# Design review: a minibinder for a Capnocytophaga lipocalin-like protein

The starting design is a 68-residue minibinder that lays its second strand alongside a strand of the target, with its second helix making further contacts. The target is a lipocalin-like domain-containing protein from Capnocytophaga, possibly just one domain of it.

Target sequence: MKKILLIALSVIAFAACTKKDNDNDAKYTRAQLEGQWNYVESRMSDGKLFSQIVPSEAFNCIKKMNYIFKGDRWILNEYKYKNDEKTCKYNSASFLYVVKGSTICFVINDKALRALDVINLNESELVFKYNDEFKRIMRLQMQEQNSPELSDYTIDDILNVTITYRR

Starting design: MKSVTKGHSNADLDELLKDVDPDDARQVRSIVKALRAADLNFRVEVGAPDLPDEAHIGAGDVHVFIHP

Predicted starting complex, target first:
């Protein structure tokens, strides 16, 4: 059984390695993010959706994922398929966050980790890609798991998706 | 033993996690390893927590709270 790496582990590894001093004015406010956002889709650079390439049992877990922004906190609710139990395993994480420019950042030990590059944010839709520095850490973690479960797609293909959450 | 912090040993962590789902225990050990490498303070607890007000990572019934 292969374990999907939680974003939270990547955040901790990133906090150990990074110092960021780019103090961009925030394009988005906490009020715009406030509340719950539900996963809708991840679209590959070739146009295919995760729903089309991930086994349906695993995708049924992925589609339950959601983010909750409450005050200065970002709560990540993640679900991964556990094949031997045929169930979705819930994992949570909660971190302080800030917005720098159009990027949502985790904050650990007073350091901002650039995590999500926002493409679109309105009252009902949040569209983003993973920030390049965060992808680098996630790539290392995914390589350690040695999980070649998606046919013709590489780790970089998986990390280069455009992701849509809605409310 | 009710919790494990940065000052505790890996043997203390193993004792805390002895009755925890092996997949969850493995995940928590990976988290603790990363926190030690980052020199971050933490507290690992097993059981049903109150709604947390602190930075945390949950793996099943186990919660890892992170302190500056």
């Amino acid at each position: 059984m292969k374990k999907i790496l939680l974003i939270a582990l990547s955040v901790i590894a990133f906090a150990a390695c990074t110092k960021k001093d780019n103090d961009n004015d925030a394009k988005y406010t906490r009020a715009q993010l406030e509340g719950q956002w539900n996963y809708v889709e991840s679209r590959m650079s070739d146009g295919k959706l995760f729903s089309q390439i991930v086994p349906s049992e695993a995708f049924n877990c992925i589609k339950k994922m959601n983010y909750i922004f409450k005050g200065d906190r970002w709560i990540l609710n993640e679900y991964k398929y556990k094949n031997d139990e045929k169930t979705c395993k819930y994992n949570s994480a909660s971190f302080l966050y800030v917005v720098k420019g159009s990027t949502i950042c985790f904050v650990i030990n007073d350091k901002a980790l650039r995590a999500l590059d926002v493409i679109n944010l309105n009252e009902s839709e949040l569209v983003f890609k993973y920030n390049d520095e965060f992808k680098r850490i996630m790539r290392l973690q995914m390589q350690e798991q040695n999980s070649p479960e998606l046919s013709d797609y590489t780790i970089d293909d998986i990390l280069n998706v455009t992701i849509t959450y809605r409310r | 033993m009710k919790s494990v912090t940065k000052g505790h040993s890996n043997a203390d962590l193993d004792e805390l996690l002895k009755d925890v789902d092996p997949d969850d225990a493995r995940q928590v050990r990976s988290i603790v390893k990363a926190l030690r490498a980052a020199d971050l303070n933490f507290r690992v607890e097993v059981g049903a927590p109150d709604l947390p007000d602190e930075a945390h990572i949950g793996a099943g019934d186990v919660h890892v709270f992170i302190h500056p």

The binder's His56 and Gly58 pair backbone to backbone with target Ser94 and Ser92, and its Ile57 rests against target Ala8, Ile12 and Phe95. Its Asp21, Asp23 and Asp24 form salt bridges with a patch made by target Lys82 and Lys89.

All structures and outcomes here are computational predictions, not laboratory measurements. Each step modifies the best design so far, the incumbent, and is compared with it. Residues belong to the binder unless assigned to the target.

## 1. Asp23 and Gly58

Alanine goes in place of helix residue Asp23, which bridges to target Lys82, and phenylalanine in place of Gly58, which pairs with target Ser92. With both built in, the target is predicted to find the binder an essentially unchanged partner. Neither new residue keeps a steady contact, and the binder docks differently, so the tie says little about either position.

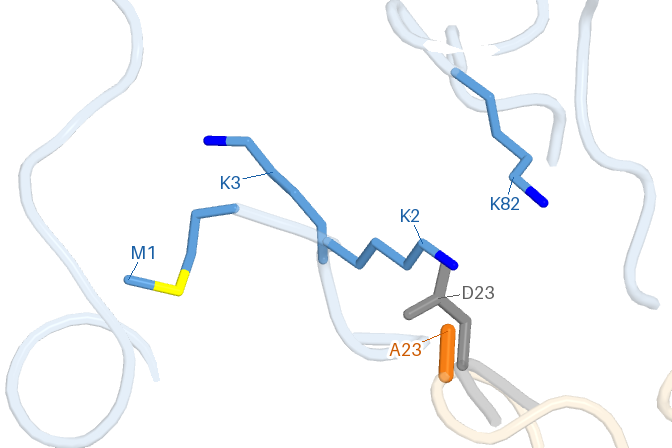
Alanine in place of Asp23 near target Lys82, with old side chains gray, new ones orange and target residues blue in all close-ups. In every panel, a dashed line is a polar contact in that particular model; only those that persist from model to model count as bonds in the text.

## 2. Ile66

Methionine in place of Ile66, a third-strand residue touching target Ile12: likely on par with the incumbent. The pose shifts, Met66 meets target Phe95 and Ile108, and Ile57 leaves target Ala8 and Ile12. One set of hydrophobic contacts seems to be traded for another.

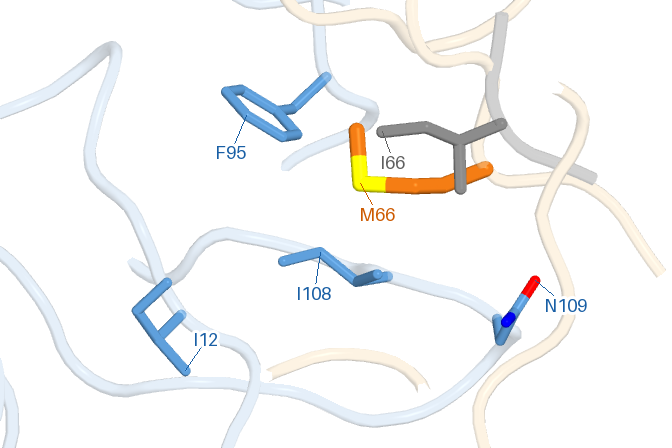
Methionine in place of Ile66, with target Ile12, Phe95, Ile108 and Asn109.

## 3. Asp53 and Glu54

Glycine replaces Asp53, whose backbone hydrogen-bonds to target Arg73, and isoleucine replaces its loop neighbor Glu54, which grazes target Arg73 and Ser94. The pair appears inconsequential for predicted binding. Both new residues bond to the arginine through their backbones, which needs no acidic side chain, while Ile57 loses some packing.

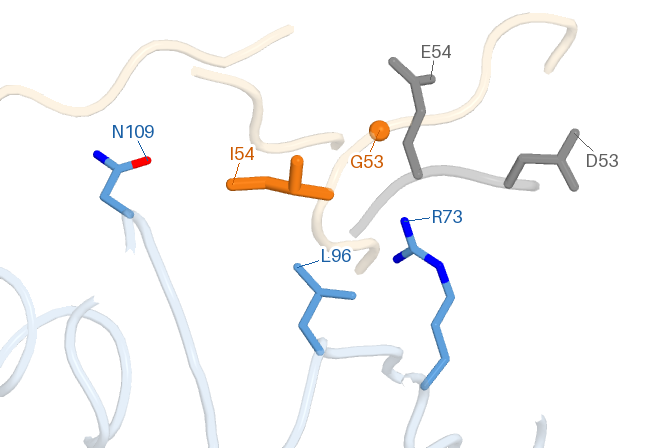
Glycine and isoleucine in place of Asp53 and Glu54 near target Arg73, with the old binder laid onto the new pose.

## 4. Ala55

Asparagine goes in place of Ala55, a loop residue that only brushes target Arg73 and Ser94. The target is expected to find this a far tighter partner, and it becomes the incumbent.

Asn55 hydrogen-bonds to target Arg73 and to the backbone of target Leu96 and Val107, and lies against target Phe95. As the pose shifts, Glu54 gains a backbone bond to the arginine. An amide can both donate and accept hydrogen bonds, which probably lets it anchor the loop as a methyl group cannot. The gain comes despite Leu35 and Ile57 leaving target Ile12.

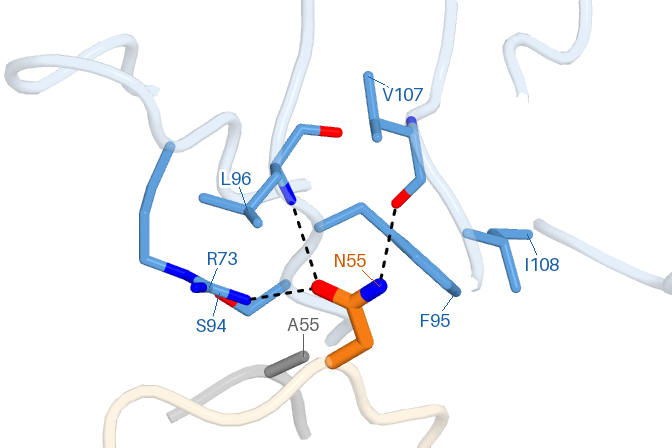
Asparagine in place of Ala55, with target Arg73, Phe95, Leu96 and Val107.

## 5. Ala59

Serine in place of Ala59, a strand residue in faint contact with target Asn91: likely to bind about as well as the incumbent. The hydroxyl finds no hydrogen bond to the target. A shift in pose adds helix contacts with target Leu9, Ile12 and Ala16, to no evident benefit.

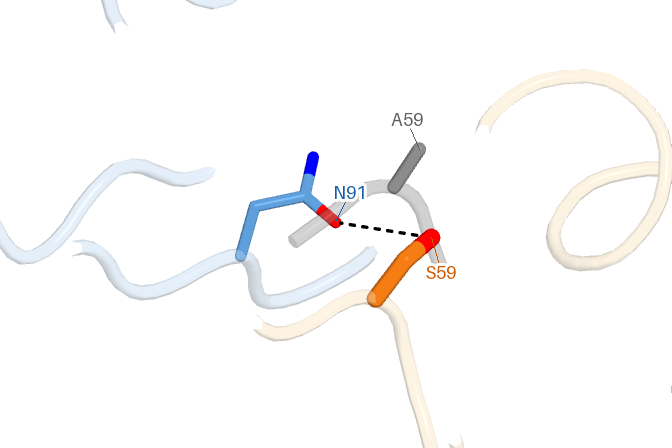
Serine in place of Ala59, with target Asn91.

## 6. Ile57

Leucine replaces Ile57, which sits in the pairing strand against target Phe95. The substitution appears severely detrimental to predicted binding. The binder adopts another pose, with Leu57 against target Lys70, Arg73 and Ile75. As the two residues are isomers, shape is the probable cause: beta-branched isoleucine favors strands and may fit the phenylalanine better.

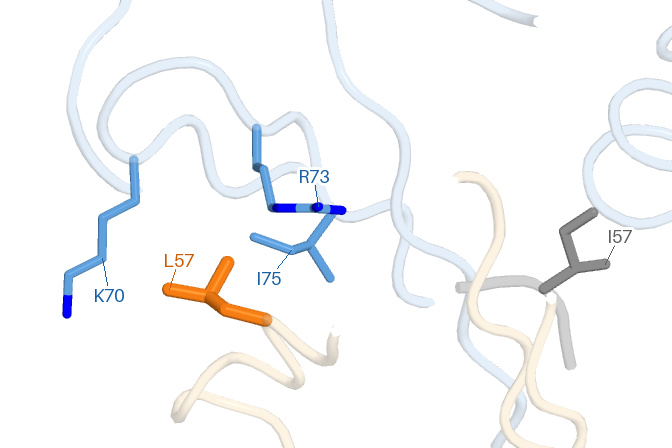
Leucine in place of Ile57 near target Lys70, Arg73 and Ile75, with the old binder laid onto the new pose.

## 7. Arg26

Glutamate goes in place of Arg26, a helix residue with no lasting target contact. The target is predicted to hold this binder about as tightly as the incumbent. Glu26 merely grazes target Met1 in a shifted pose, suggesting that the position is too peripheral for charge reversal to matter.

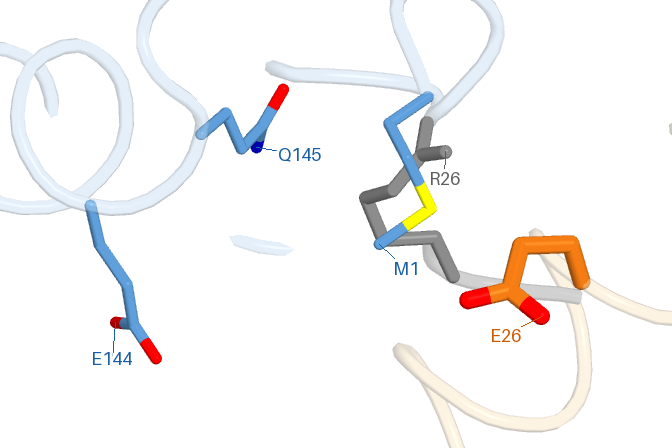
Glutamate in place of Arg26, with target Met1, Glu144 and Gln145.

## 8. Asp23 and Leu51

Arginine in place of Asp23 and proline in place of loop residue Leu51, neither in steady contact in the incumbent: likely a poorer binder. Arg23 forms salt bridges with target Asp84 and Glu85 but crowds the like-charged target Lys82, which loses its bridge to Asp21. That may be the cost, although Pro51, still out of contact, could also distort its loop.

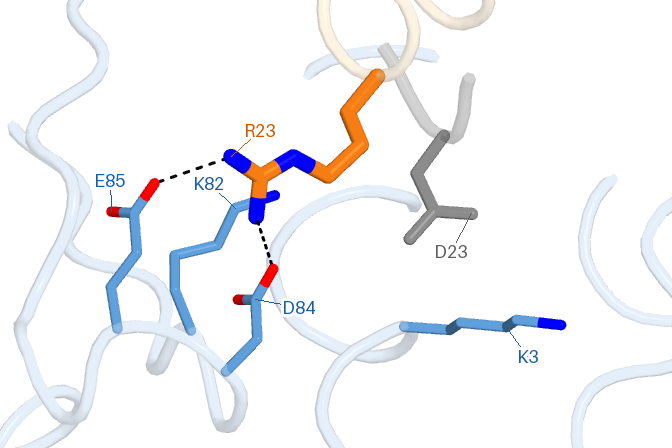
Arginine in place of Asp23, with target Lys82, Asp84 and Glu85.

## 9. Ala34 and Ala59

Phenylalanine replaces Ala34, a helix residue without steady contact, and valine replaces Ala59, which skims target Asn91. Together they appear beneficial to predicted binding, and both are carried forward.

Phe34 reaches Leu140 and Gln141 on a target helix, while Val59 still only skims the asparagine. Gln27 gains hydrogen bonds to target Lys80 and Asn91, and Gly60 pairs with target Tyr90. The ring plausibly fills empty space and valine may steady the strand, but their contributions cannot be separated.

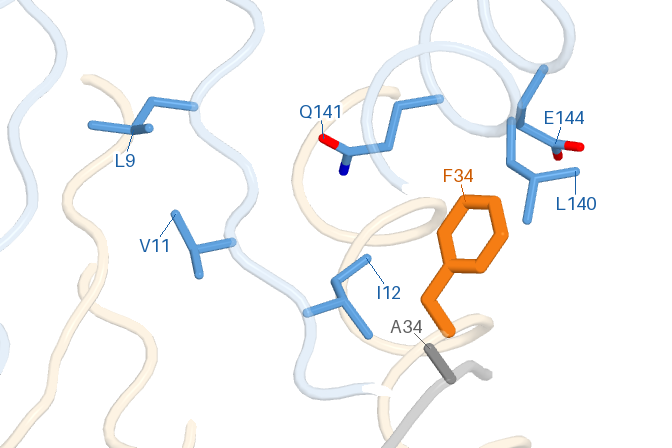
Phenylalanine in place of Ala34, with target Leu140, Gln141 and nearby residues.

## 10. Ser30 and Glu54

Threonine goes in place of Ser30, a helix residue just touching target Glu144, and lysine in place of Glu54, whose backbone bonds to target Arg73. The target is expected to find this a looser partner. Thr30 makes no steady contact, Lys54 loses the backbone bond, and a salt bridge from Asp53 to the arginine disappears. Isoleucine was tolerated at 54 in an earlier design, so the added positive charge is a reasonable suspect, though threonine may contribute.

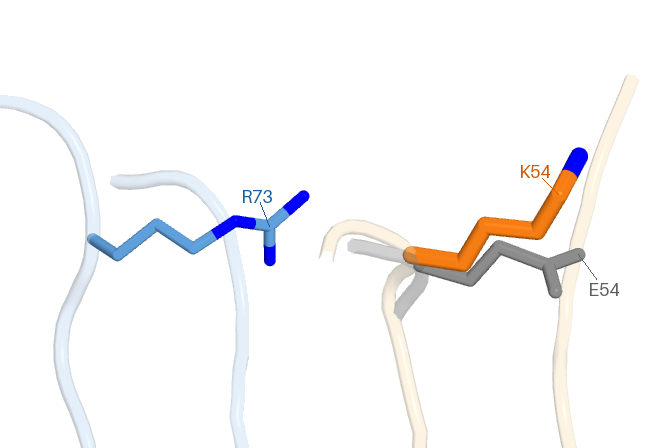
Lysine in place of Glu54, with target Arg73.

## 11. Asp24 and Asp53

Arginine in place of helix residue Asp24 and glutamate in place of Asp53, which bridge to target Lys89 and Arg73 respectively: likely a weaker binder than the incumbent. Arg24 puts positive charge beside that lysine, and Asp21 loses its salt bridges too. Glu53 keeps only the backbone bond, despite retaining the charge. Either disruption could explain the decline.

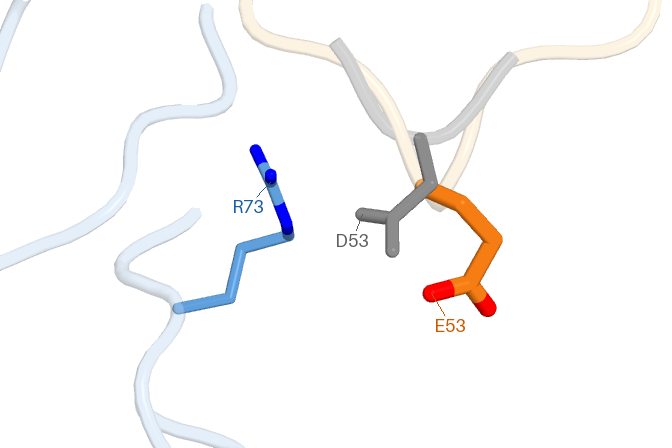
Glutamate in place of Asp53, with target Arg73.

## 12. Gln27

Asparagine replaces Gln27, which hydrogen-bonds from the helix to target Lys80 and Asn91. This appears detrimental to predicted binding. Asn27 only brushes target Leu9, and Gly60 no longer pairs with target Tyr90. One methylene shorter, the amide probably cannot reach its former partners.

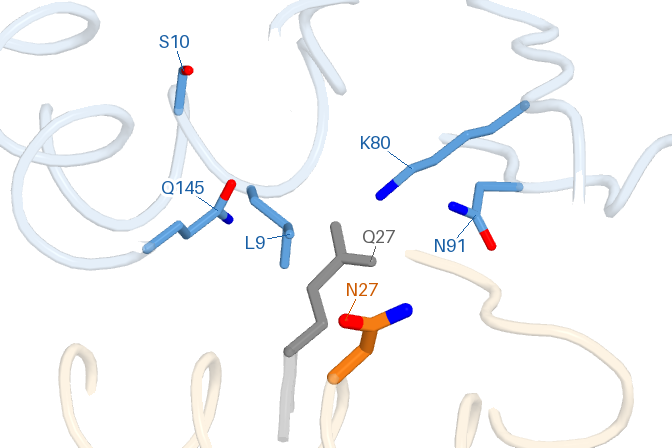
Asparagine in place of Gln27, with target Leu9, Lys80 and Asn91.

## 13. Asp24 and Ile31

Alanine goes in place of Asp24, the partner of target Lys89, and tyrosine in place of helix residue Ile31, which lightly touches target Ile12 and Gln141. The target is predicted to hold this binder more loosely. Tyr31 settles against target Leu9 and Ile12, but Ala24 makes no steady contact, Asp21 again loses its bridges, and Phe34 leaves target Gln141. The lost acid, the bulky ring or both may be responsible.

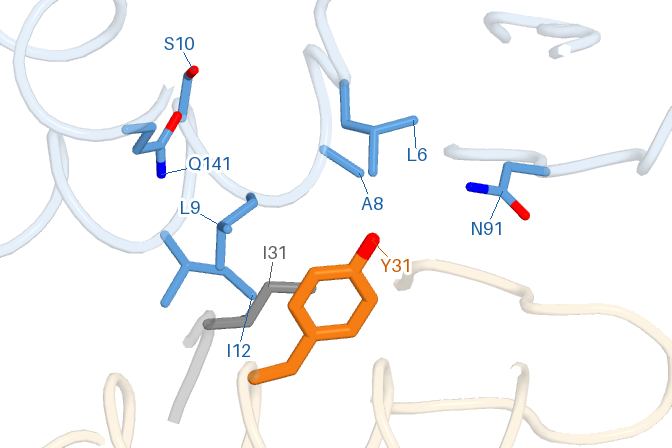
Tyrosine in place of Ile31, with target Leu9, Ile12 and Gln141.

## 14. Asp53

Tryptophan in place of Asp53, which contacts target Arg73 through both backbone and side chain: likely a poorer binder than the incumbent. Only the backbone bond survives, and Phe34 slips off target Gln141. Losing the salt bridge may matter here, as it could not for glycine in step 3, when no such bridge existed. The ring's bulk may also be unwelcome.

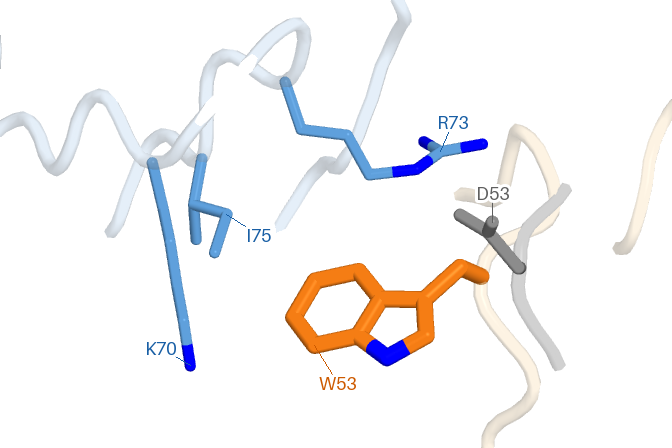
Tryptophan in place of Asp53, with target Lys70, Arg73 and Ile75.

## 15. His56 and Gly58

Tyrosine replaces His56 and lysine replaces Gly58, the strand residues paired with target Ser94 and Ser92. The combination appears beneficial to predicted binding and becomes the incumbent.

Both pairings persist, and Tyr56 lies against target Ser94 as histidine did. Ser30 gains a hydrogen bond to target Gln141, Leu40 meets target Phe14, and the Pro52 backbone bonds to target Arg73, while Asp53's salt bridge and Gly60's pairing with target Tyr90 lapse. The substituted residues' contacts do not explain the gain. A firmer strand is one possibility, since glycine is a poor strand former.

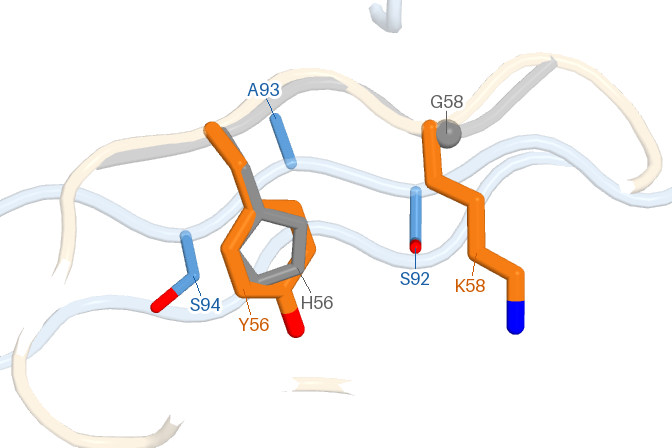
Tyrosine and lysine in place of His56 and Gly58, with target Ser92, Ala93 and Ser94.

## 16. Ser30 and Phe34

Arginine goes in place of Ser30, now hydrogen-bonded to target Gln141 and Glu144, and leucine in place of Phe34, which nestles against target Ala13, Leu140 and Gln141. The target is expected to find this a far looser partner. The complex is too uncertain for new contacts to be read. Arginine may be too long for the serine's site, or leucine too small for the ring's.

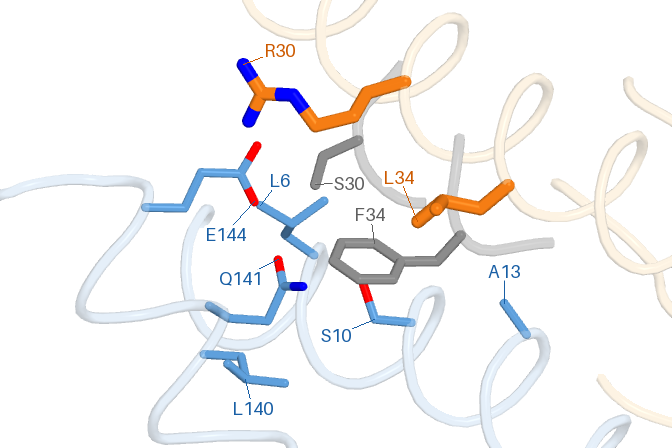
Arginine and leucine in place of Ser30 and Phe34, with target Ala13, Leu140, Gln141 and Glu144.

## What the target wants

The best design comes from step 15 and carries Phe34, Asn55, Tyr56, Lys58 and Val59. It is predicted to bind far better than the start, with a confidently modelled interface.

Final design: MKSVTKGHSNADLDELLKDVDPDDARQVRSIVKFLRAADLNFRVEVGAPDLPDENYIKVGDVHVFIHP

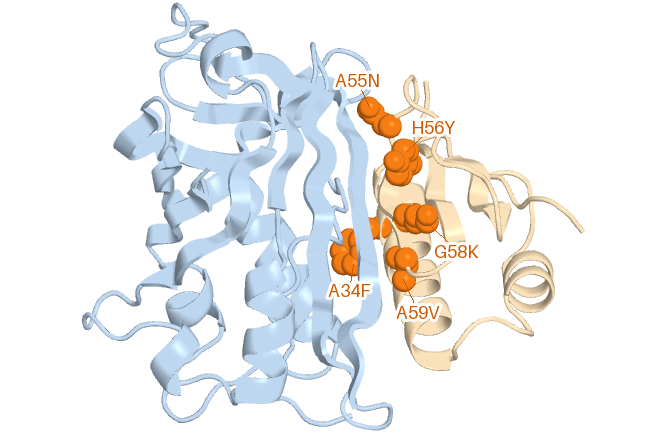
The final complex, with the target pale blue, the binder pale orange and side chains that differ from the start as orange spheres.

The predictions most clearly favor asparagine at 55, bonded to target Arg73 and the backbone of target Leu96 and Val107, and isoleucine at 57 against target Phe95. Around these, they favor a strand paired with target Ser92 and Ser94, with tyrosine at 56 and lysine at 58 supported only as a pair. The backbone of residues 52 to 54 holds target Arg73, and aspartate remains the safest choice at 53 even though its salt bridge is dispensable.

On the helix, the favored designs have an aromatic ring at 34 against target Leu140 and Gln141, introduced alongside valine at 59, and a small hydrogen-bonding serine at 30. They keep acids at 21, 23 and 24, on the side facing target Lys82 and Lys89; every step that breaks a salt bridge from Asp21 is predicted to weaken binding.

Single substitutions argue against leucine at 57, asparagine at 27 and tryptophan at 53. Paired ones counsel, less firmly, against positive charge at 23, 24 or 54, and against enlarging residue 30 while shrinking residue 34.